# Antibody Fv variants against a Limosilactobacillus DUF1659 protein

The starting design is an antibody Fv modelled against a helix and neighboring loops of a DUF1659 domain-containing protein from Limosilactobacillus. Every structure and binding effect described here is predicted by computation, not measured.

Target sequence: MKFKGDINMLHNVKSTKLQVTLIDGDHPEGLNRVFNNLVAQPSDEQIASFQTILEGLAGGTVQEATLTTATTLTNE

Starting design: VH: QITLKESGPTLVKPTQTLTLTCTVSGFSLTLDRVHWIRQPPGKALEWLGVIYPYDIKRYNAAFMSRLTITKDNSKNQVVLTMNNMDPVDTATYYCARNGRGTSALFYWGQGTLVTVSS VL: DIQMTQSPSSLSASVGDRVTITCKASQDVYNFLAWYQQKPGKAPKLLIYDTNKLHTGVPDRFSGSGYGTDFTFTISSLQPEDIATYFCQQGLYLPLTFGQGTKLEIK

The predicted pose of the binder on its target:
Amino acid sequence: MKFKGDINMLHNVKSTKLQVTLIDGDHPEGLNRVFNNLVAQPSDEQIASFQTILEGLAGGTVQEATLTTATTLTNE
Amino acid sequence: QITLKESGPTLVKPTQTLTLTCTVSGFSLTLDRVHWIRQPPGKALEWLGVIYPYDIKRYNAAFMSRLTITKDNSKNQVVLTMNNMDPVDTATYYCARNGRGTSALFYWGQGTLVTVSS
Amino acid sequence: DIQMTQSPSSLSASVGDRVTITCKASQDVYNFLAWYQQKPGKAPKLLIYDTNKLHTGVPDRFSGSGYGTDFTFTISSLQPEDIATYFCQQGLYLPLTFGQGTKLEIK
Repeated sequence: MKFKGDINMLHNVKSTKLQVTLIDGDHPEGLNRVFNNLVAQPSDEQIASFQTILEGLAGGTVQEATLTTATTLTNE
Repeated sequence: QITLKESGPTLVKPTQTLTLTCTVSGFSLTLDRVHWIRQPPGKALEWLGVIYPYDIKRYNAAFMSRLTITKDNSKNQVVLTMNNMDPVDTATYYCARNGRGTSALFYWGQGTLVTVSS
Repeated sequence: DIQMTQSPSSLSASVGDRVTITCKASQDVYNFLAWYQQKPGKAPKLLIYDTNKLHTGVPDRFSGSGYGTDFTFTISSLQPEDIATYFCQQGLYLPLTFGQGTKLEIK
């Protein structure tokens, strides 16, 4: 047990995934696509650029995206 | 502030090629797509096409055979090229950007009238 | 391609009147419908997107409703500055398509 009143934890990103909801004529309710194994802490610019690629390939619009990050906490 | 501005010739002879440039400011062509739309005098707007980041392009099938959209990200320019112009192509030409999360067109250039006549 | 048909093609009303314009899509466009105002010699200005969401800076006398194929645009109390052409746009399918417009005049 570490001493009382001094808590130190290492934060290690275990996984990062992105879920995207894409709207187009074939999927007016939204098609959910999940992309696993992303780099840790992708930038807003990287996520925006990826969304735009998906929009272009489908001819649609990304309605929303959800970034999920799992982080392992290790006591020191 | 997001702005778009069309520039190019205002008079084109039949059979000639039209080239228009859209200069954008306040956003990056690496992150947002740009649409081209035209409006013949007294008629409805017609969507011509769109260019996405990474040069993905979608064209209206009615114009696809003579239409090319390109861009230069570093110059903030999107270029419309339309071959074999005809008097029926006389219109005001606009570039526009949609809002994020929607295909509604939030930002419009002022437009440029292109007249096709001999 | 999705055809967008507006009614009426023109409309004359008095200041303070409630104005209603309709837009009909040739197939289901769900809620992906926008409304624009265009004054002579000017670019279109977005008023409403996703059927009923007011664009920033747009007065709340403008509103929209509908779903699927039938949409309504309303000005609750007409003002002199509202003289313009109004048109709808569907945003679900490419090519994006626009209504032919409704010319609104003050009598």

HC and LC mark the binder's heavy and light chains, each numbered sequentially. Residues without a chain label belong to the target.

Along the target helix, HC Leu31 rests against Glu45 and Ser49, HC Pro53 against Thr52, and HC Tyr52 against Glu55 and Gly56. HC Arg33 forms a salt bridge with Glu55, while HC Ile56 and HC Arg58 meet Gly56 and Leu57. The light chain mainly covers the stretch from Ile23 to Pro28. Each candidate is compared with its parent, the best design so far.

## 1. HC Leu31Phe, Arg33Lys and Tyr52Phe

Together, HC Leu31Phe, Arg33Lys and Tyr52Phe are disfavored by the calculation. All three positions touch the target helix in the parent. The changes add bulk near Glu45, shorten the cation facing Glu55 and remove a hydroxyl, but without a reliable pose their effects are unclear.

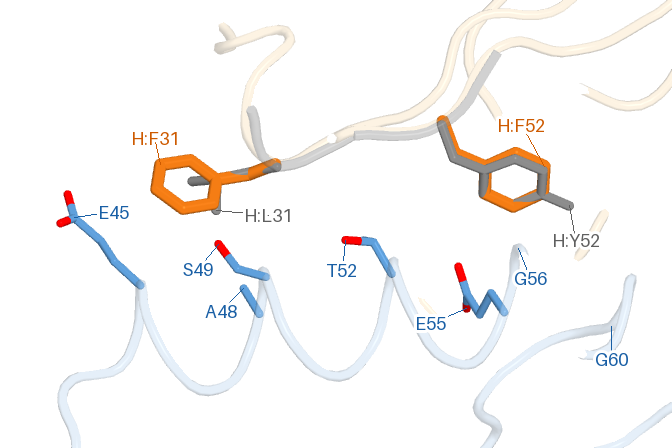
HC Leu31Phe and Tyr52Phe near Glu45, Ser49, Glu55 and Gly56, with old side chains gray, new ones orange and target residues blue. These views use one predicted model apiece and draw its polar contacts as dashes; only those that persist from model to model count as bonds in the text.

## 2. HC Tyr54Phe and Ser103Arg, LC Leu94Pro

The calculation is indifferent to HC Tyr54Phe and Ser103Arg with LC Leu94Pro, so the parent stays. In a shifted pose, HC Arg103 pairs with Glu55 and hydrogen-bonds to Thr61 and the Gly60 backbone, where serine only grazed Thr61. Losses may offset this: HC Phe54 lacks the bond to Ser49, HC Arg33 releases Thr61, and LC Phe32 leaves Ile23.

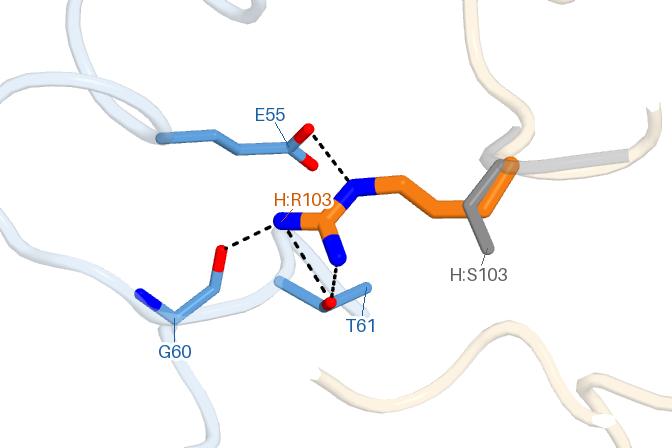
HC Ser103Arg near Glu55, Gly60 and Thr61, with the parent laid onto the new pose.

## 3. HC Arg33Leu and Pro53Tyr

HC Arg33Leu with Pro53Tyr is strongly disfavored. No dependable pose emerges, but leucine cannot keep the salt bridge to Glu55, and tyrosine may crowd the helix at Thr52.

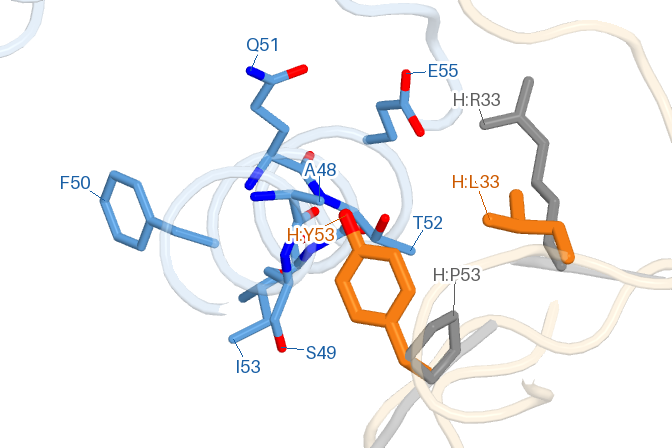
HC Pro53Tyr and Arg33Leu laid onto the parent's pose, near Thr52, Ile53 and Glu55.

## 4. HC Leu31Ile, LC Tyr30Gln

HC Leu31Ile with LC Tyr30Gln is neither favored nor disfavored, and is not kept. HC Ile31 trades Ser49 for Ala48 and adds a backbone hydrogen bond to Thr52. LC Gln30 bonds to the Pro28 backbone instead of packing there. Lost contacts, including those of LC Leu92 with Gly25 and Pro28, may cancel the gains.

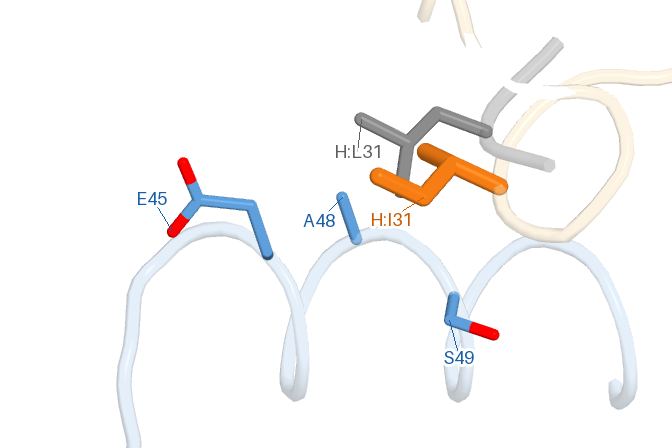
HC Leu31Ile beside Glu45, Ala48 and Ser49.

## 5. LC Phe32Val and Leu92Ala

The calculation disfavors LC Phe32Val with Leu92Ala. The parent's side chains cover Ile23, Asp24, Gly25 and Pro28. Smaller ones plausibly bury less of this surface, though the new arrangement is uncertain.

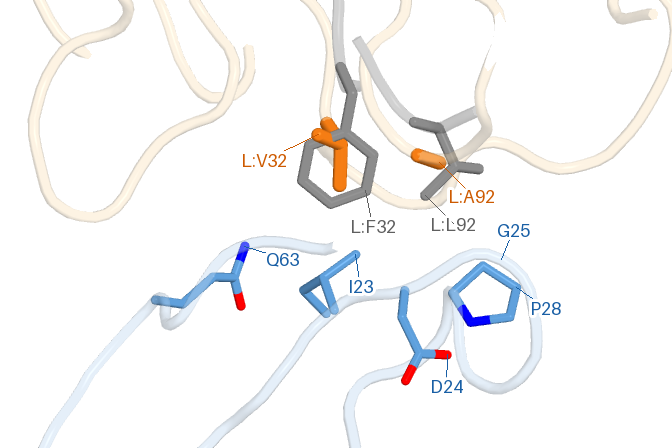
LC Leu92Ala and Phe32Val beside Ile23, Asp24, Gly25 and Pro28.

## 6. HC Tyr52Ser, LC Phe32Ile

Pairing HC Tyr52Ser with LC Phe32Ile is heavily disfavored. Aromatic rings disappear from both Gly56 and Ile23, and the binder cannot be placed reliably. A helical glycine exposes a flat patch of backbone, which a ring probably covers better than serine does.

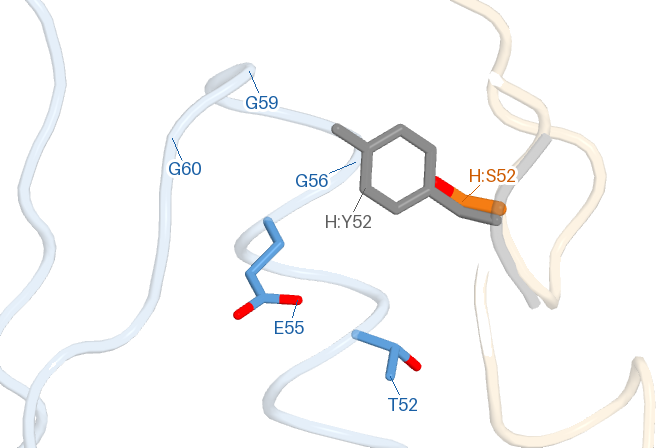
HC Tyr52Ser near Thr52, Glu55 and Gly56.

## 7. HC Thr102Arg, LC Phe32Leu and Leu92Tyr

HC Thr102Arg with LC Phe32Leu and Leu92Tyr comes out disfavored. A long cation replaces a marginal contact with Thr61, the ring at Ile23 goes, and bulk grows near Gly25. The target loop may fit this shape poorly, but no trustworthy pose confirms it.

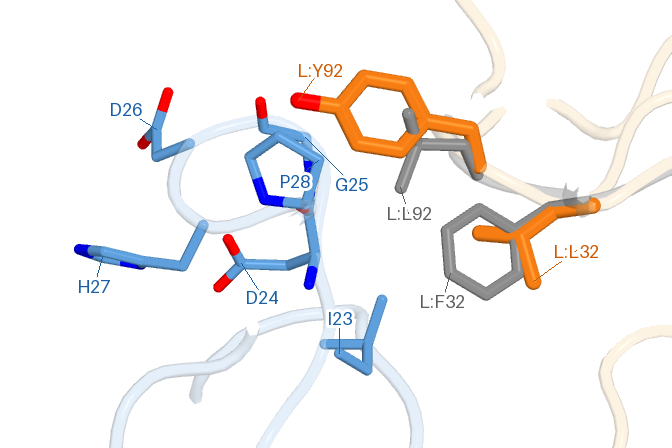
LC Leu92Tyr and Phe32Leu laid onto the parent's pose, along Ile23 to Pro28.

## 8. HC Tyr52His, LC Leu92Lys

The calculation strongly disfavors HC Tyr52His with LC Leu92Lys. The new contacts are unresolved. A smaller, more polar ring over Gly56 and a charge near Pro28 could both weaken the predicted packing.

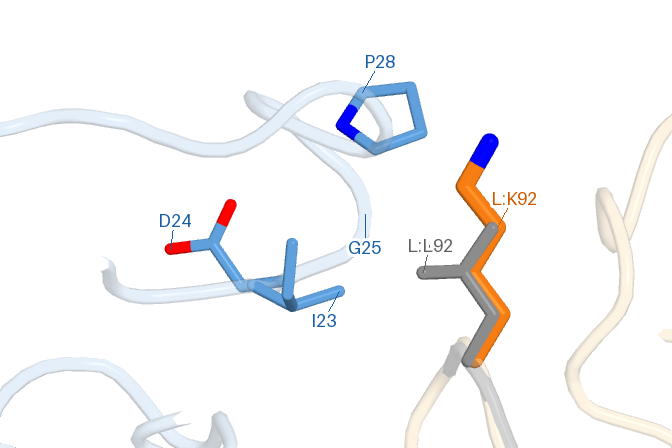
LC Leu92Lys laid onto the parent's pose, near Asp24, Gly25 and Pro28.

## 9. HC Arg33Tyr, Tyr52Trp and Gly101Glu

HC Arg33Tyr, Tyr52Trp and Gly101Glu are disfavored by a wide margin. Glu55 loses its positive partner, the ring beside it grows, and an acid replaces a glycine that brushed Thr61 and Val62. With the pose in doubt, charge mismatch and crowding are only possibilities.

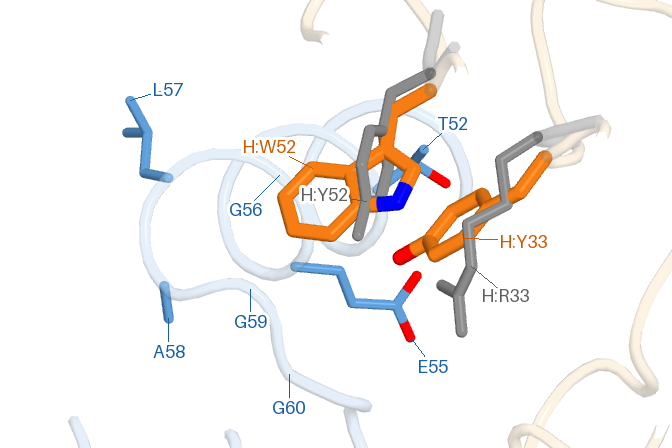
HC Tyr52Trp and Arg33Tyr laid onto the parent's pose, near Thr52, Glu55 and Gly56.

## 10. HC Tyr52Asn and Gly101Arg, LC Leu92Asn

Combining HC Tyr52Asn and Gly101Arg with LC Leu92Asn is strongly disfavored. Small amides replace side chains that lay against the helix and loop, and arginine adds bulk near Thr61. Lost packing is a plausible cause, although the model settles on no clear placement.

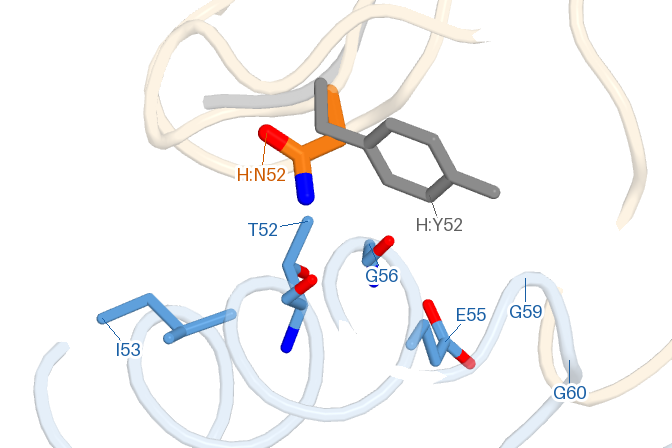
HC Tyr52Asn laid onto the parent's pose, near Thr52, Glu55 and Gly56.

## 11. HC Pro53Leu, LC Leu92Gly and Leu94Thr

Combining HC Pro53Leu with LC Leu92Gly and Leu94Thr is strongly favored, and this candidate becomes the parent. HC Leu53 reaches Ser49 and Ile53 as well as Thr52. LC Gly92 exchanges side-chain packing for a backbone-to-backbone hydrogen bond with Gly25.

Glycine may let the target loop come closer: LC Tyr93 now bonds to the Gly25 backbone, LC Tyr30 touches Gly25, and LC Phe32 reaches Asp24. These gains apparently outweigh LC Thr94 leaving Gly59 and HC Arg58 losing its bond to Leu57, though no single change can take the credit.

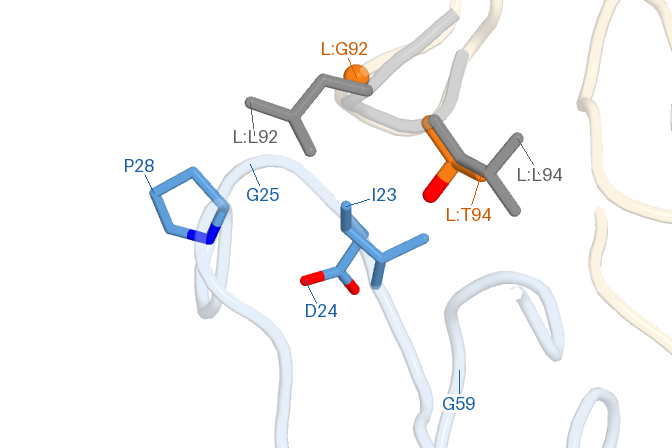
LC Leu92Gly and Leu94Thr near Asp24, Gly25, Pro28 and Gly59.

## 12. HC Leu53Val, LC Tyr30Pro and Gly92His

Against the new parent, HC Leu53Val with LC Tyr30Pro and Gly92His is heavily disfavored. No firm pose is available. Valine may reach less of the helix, proline removes the aromatic ring over Pro28, and histidine may obstruct the approach to Gly25.

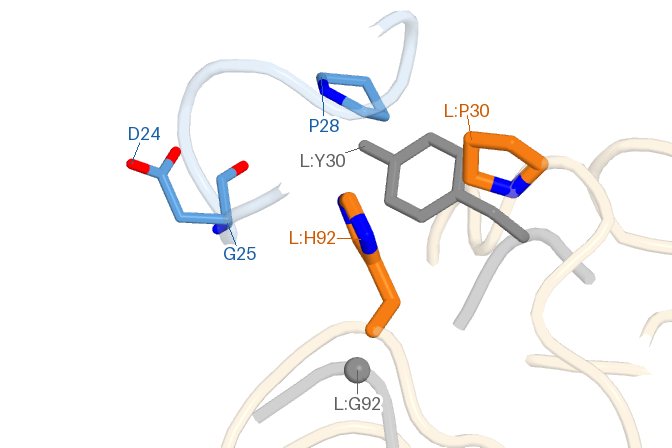
LC Gly92His and Tyr30Pro beside Asp24, Gly25 and Pro28.

## 13. LC Phe32Leu and Gly92Asp

The calculation sharply disfavors LC Phe32Leu with Gly92Asp. The geometry is uncertain, but leucine may cover Ile23, Asp24 and Pro28 less fully. Aspartate could disturb the Gly25 bond and repel Asp24.

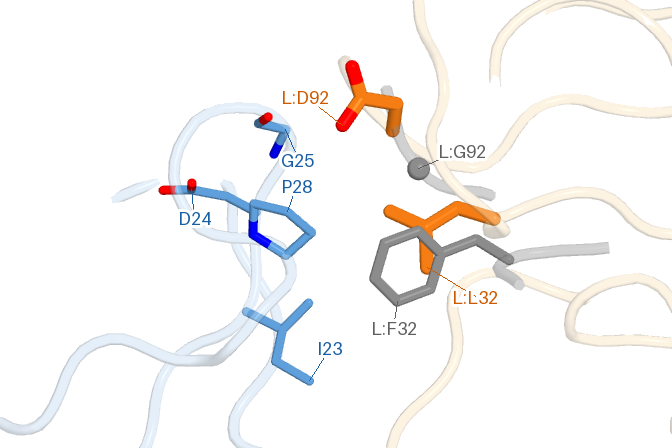
LC Phe32Leu and Gly92Asp beside Ile23, Asp24, Gly25 and Pro28.

## 14. HC Leu31Val and Arg33Lys

HC Leu31Val with Arg33Lys is favored by the calculation, and both changes carry forward. HC Val31 moves from Ser49 to Ala48 while keeping Glu45 and its backbone bond to Thr52. HC Lys33 retains the Glu55 salt bridge but drops the bond to Thr61. These contacts do not clearly explain the gain. Lysine also appears in candidate 1, so its companions or the different parent may account for that loss.

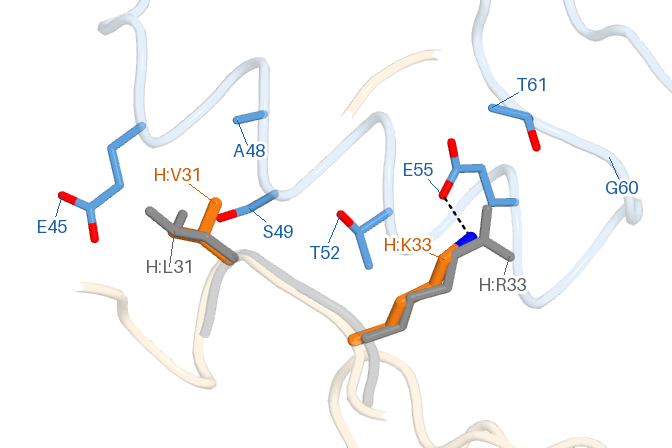
HC Leu31Val and Arg33Lys near Glu45, Ala48, Glu55 and Thr61.

## 15. HC Lys33Ala and Ile56Val

HC Lys33Ala with Ile56Val is strongly disfavored. Alanine cannot pair with Glu55, and valine offers less surface to Gly56 and Leu57. The pose is unreliable, but the result fits the other candidates that remove this positive charge.

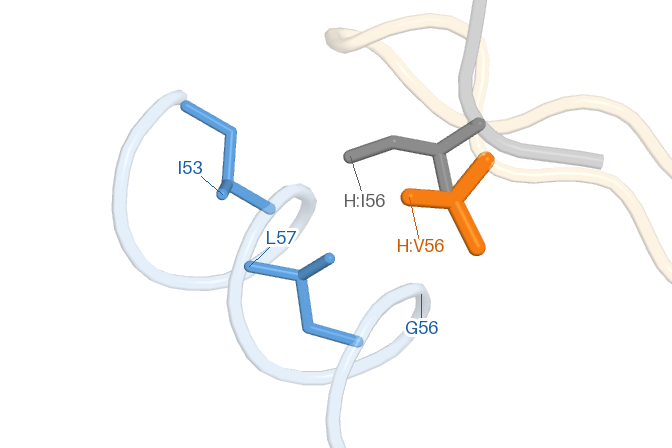
HC Ile56Val laid onto the parent's pose, near Ile53, Gly56 and Leu57.

## 16. HC Tyr52Phe and Thr102Ser, LC Phe32Arg

The calculation heavily disfavors HC Tyr52Phe and Thr102Ser with LC Phe32Arg. HC Phe52 keeps the same helix contacts, and HC Ser102 still only skims Thr61. LC Arg32 holds Ile23 but loses Asp24 and Pro28, and LC Tyr93 loses its bond to Gly25. This points toward the light-chain change without isolating it.

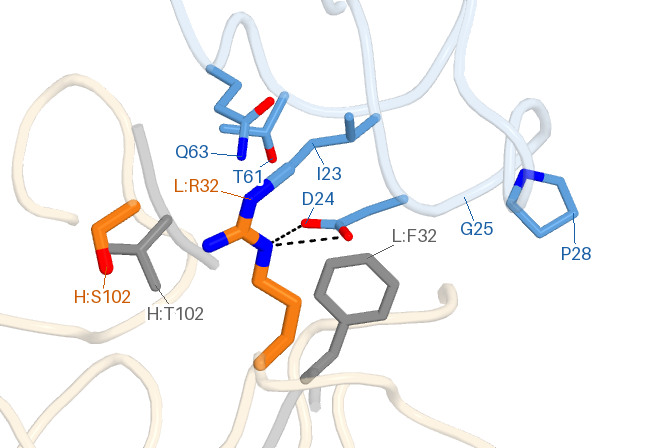
LC Phe32Arg and HC Thr102Ser near Ile23, Asp24, Pro28 and Thr61.

## The resulting design

Candidate 14 is the best overall, strongly favored over the start, with a moderately confident predicted interface. It carries HC Leu31Val, Arg33Lys and Pro53Leu, plus LC Leu92Gly and Leu94Thr.

Final design: VH: QITLKESGPTLVKPTQTLTLTCTVSGFSLTVDKVHWIRQPPGKALEWLGVIYLYDIKRYNAAFMSRLTITKDNSKNQVVLTMNNMDPVDTATYYCARNGRGTSALFYWGQGTLVTVSS VL: DIQMTQSPSSLSASVGDRVTITCKASQDVYNFLAWYQQKPGKAPKLLIYDTNKLHTGVPDRFSGSGYGTDFTFTISSLQPEDIATYFCQQGGYTPLTFGQGTKLEIK

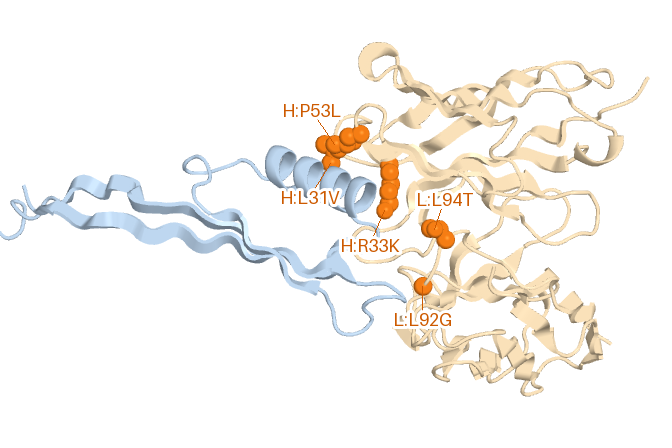
The whole final complex, with the target pale blue, the binder pale orange and side chains that differ from the start as orange spheres.

## What this target wants

Along the helix, the predictions favor a cation at HC 33 for Glu55, tyrosine at HC 52 over Gly56, and aliphatic packing from HC Val31, Leu53 and Ile56. At the loop, they favor LC Gly92 bonding to the Gly25 backbone, surrounded by the rings of LC Tyr30, Phe32 and Tyr93.

Because changes always come in groups, each preference is an inference. Still, every candidate that neutralizes HC 33, replaces HC Tyr52 or LC Phe32, or restores a side chain at LC Gly92 is disfavored. The predictions favor avoiding those changes and keeping the salt bridge, the aromatic cover and room for the two backbones to meet.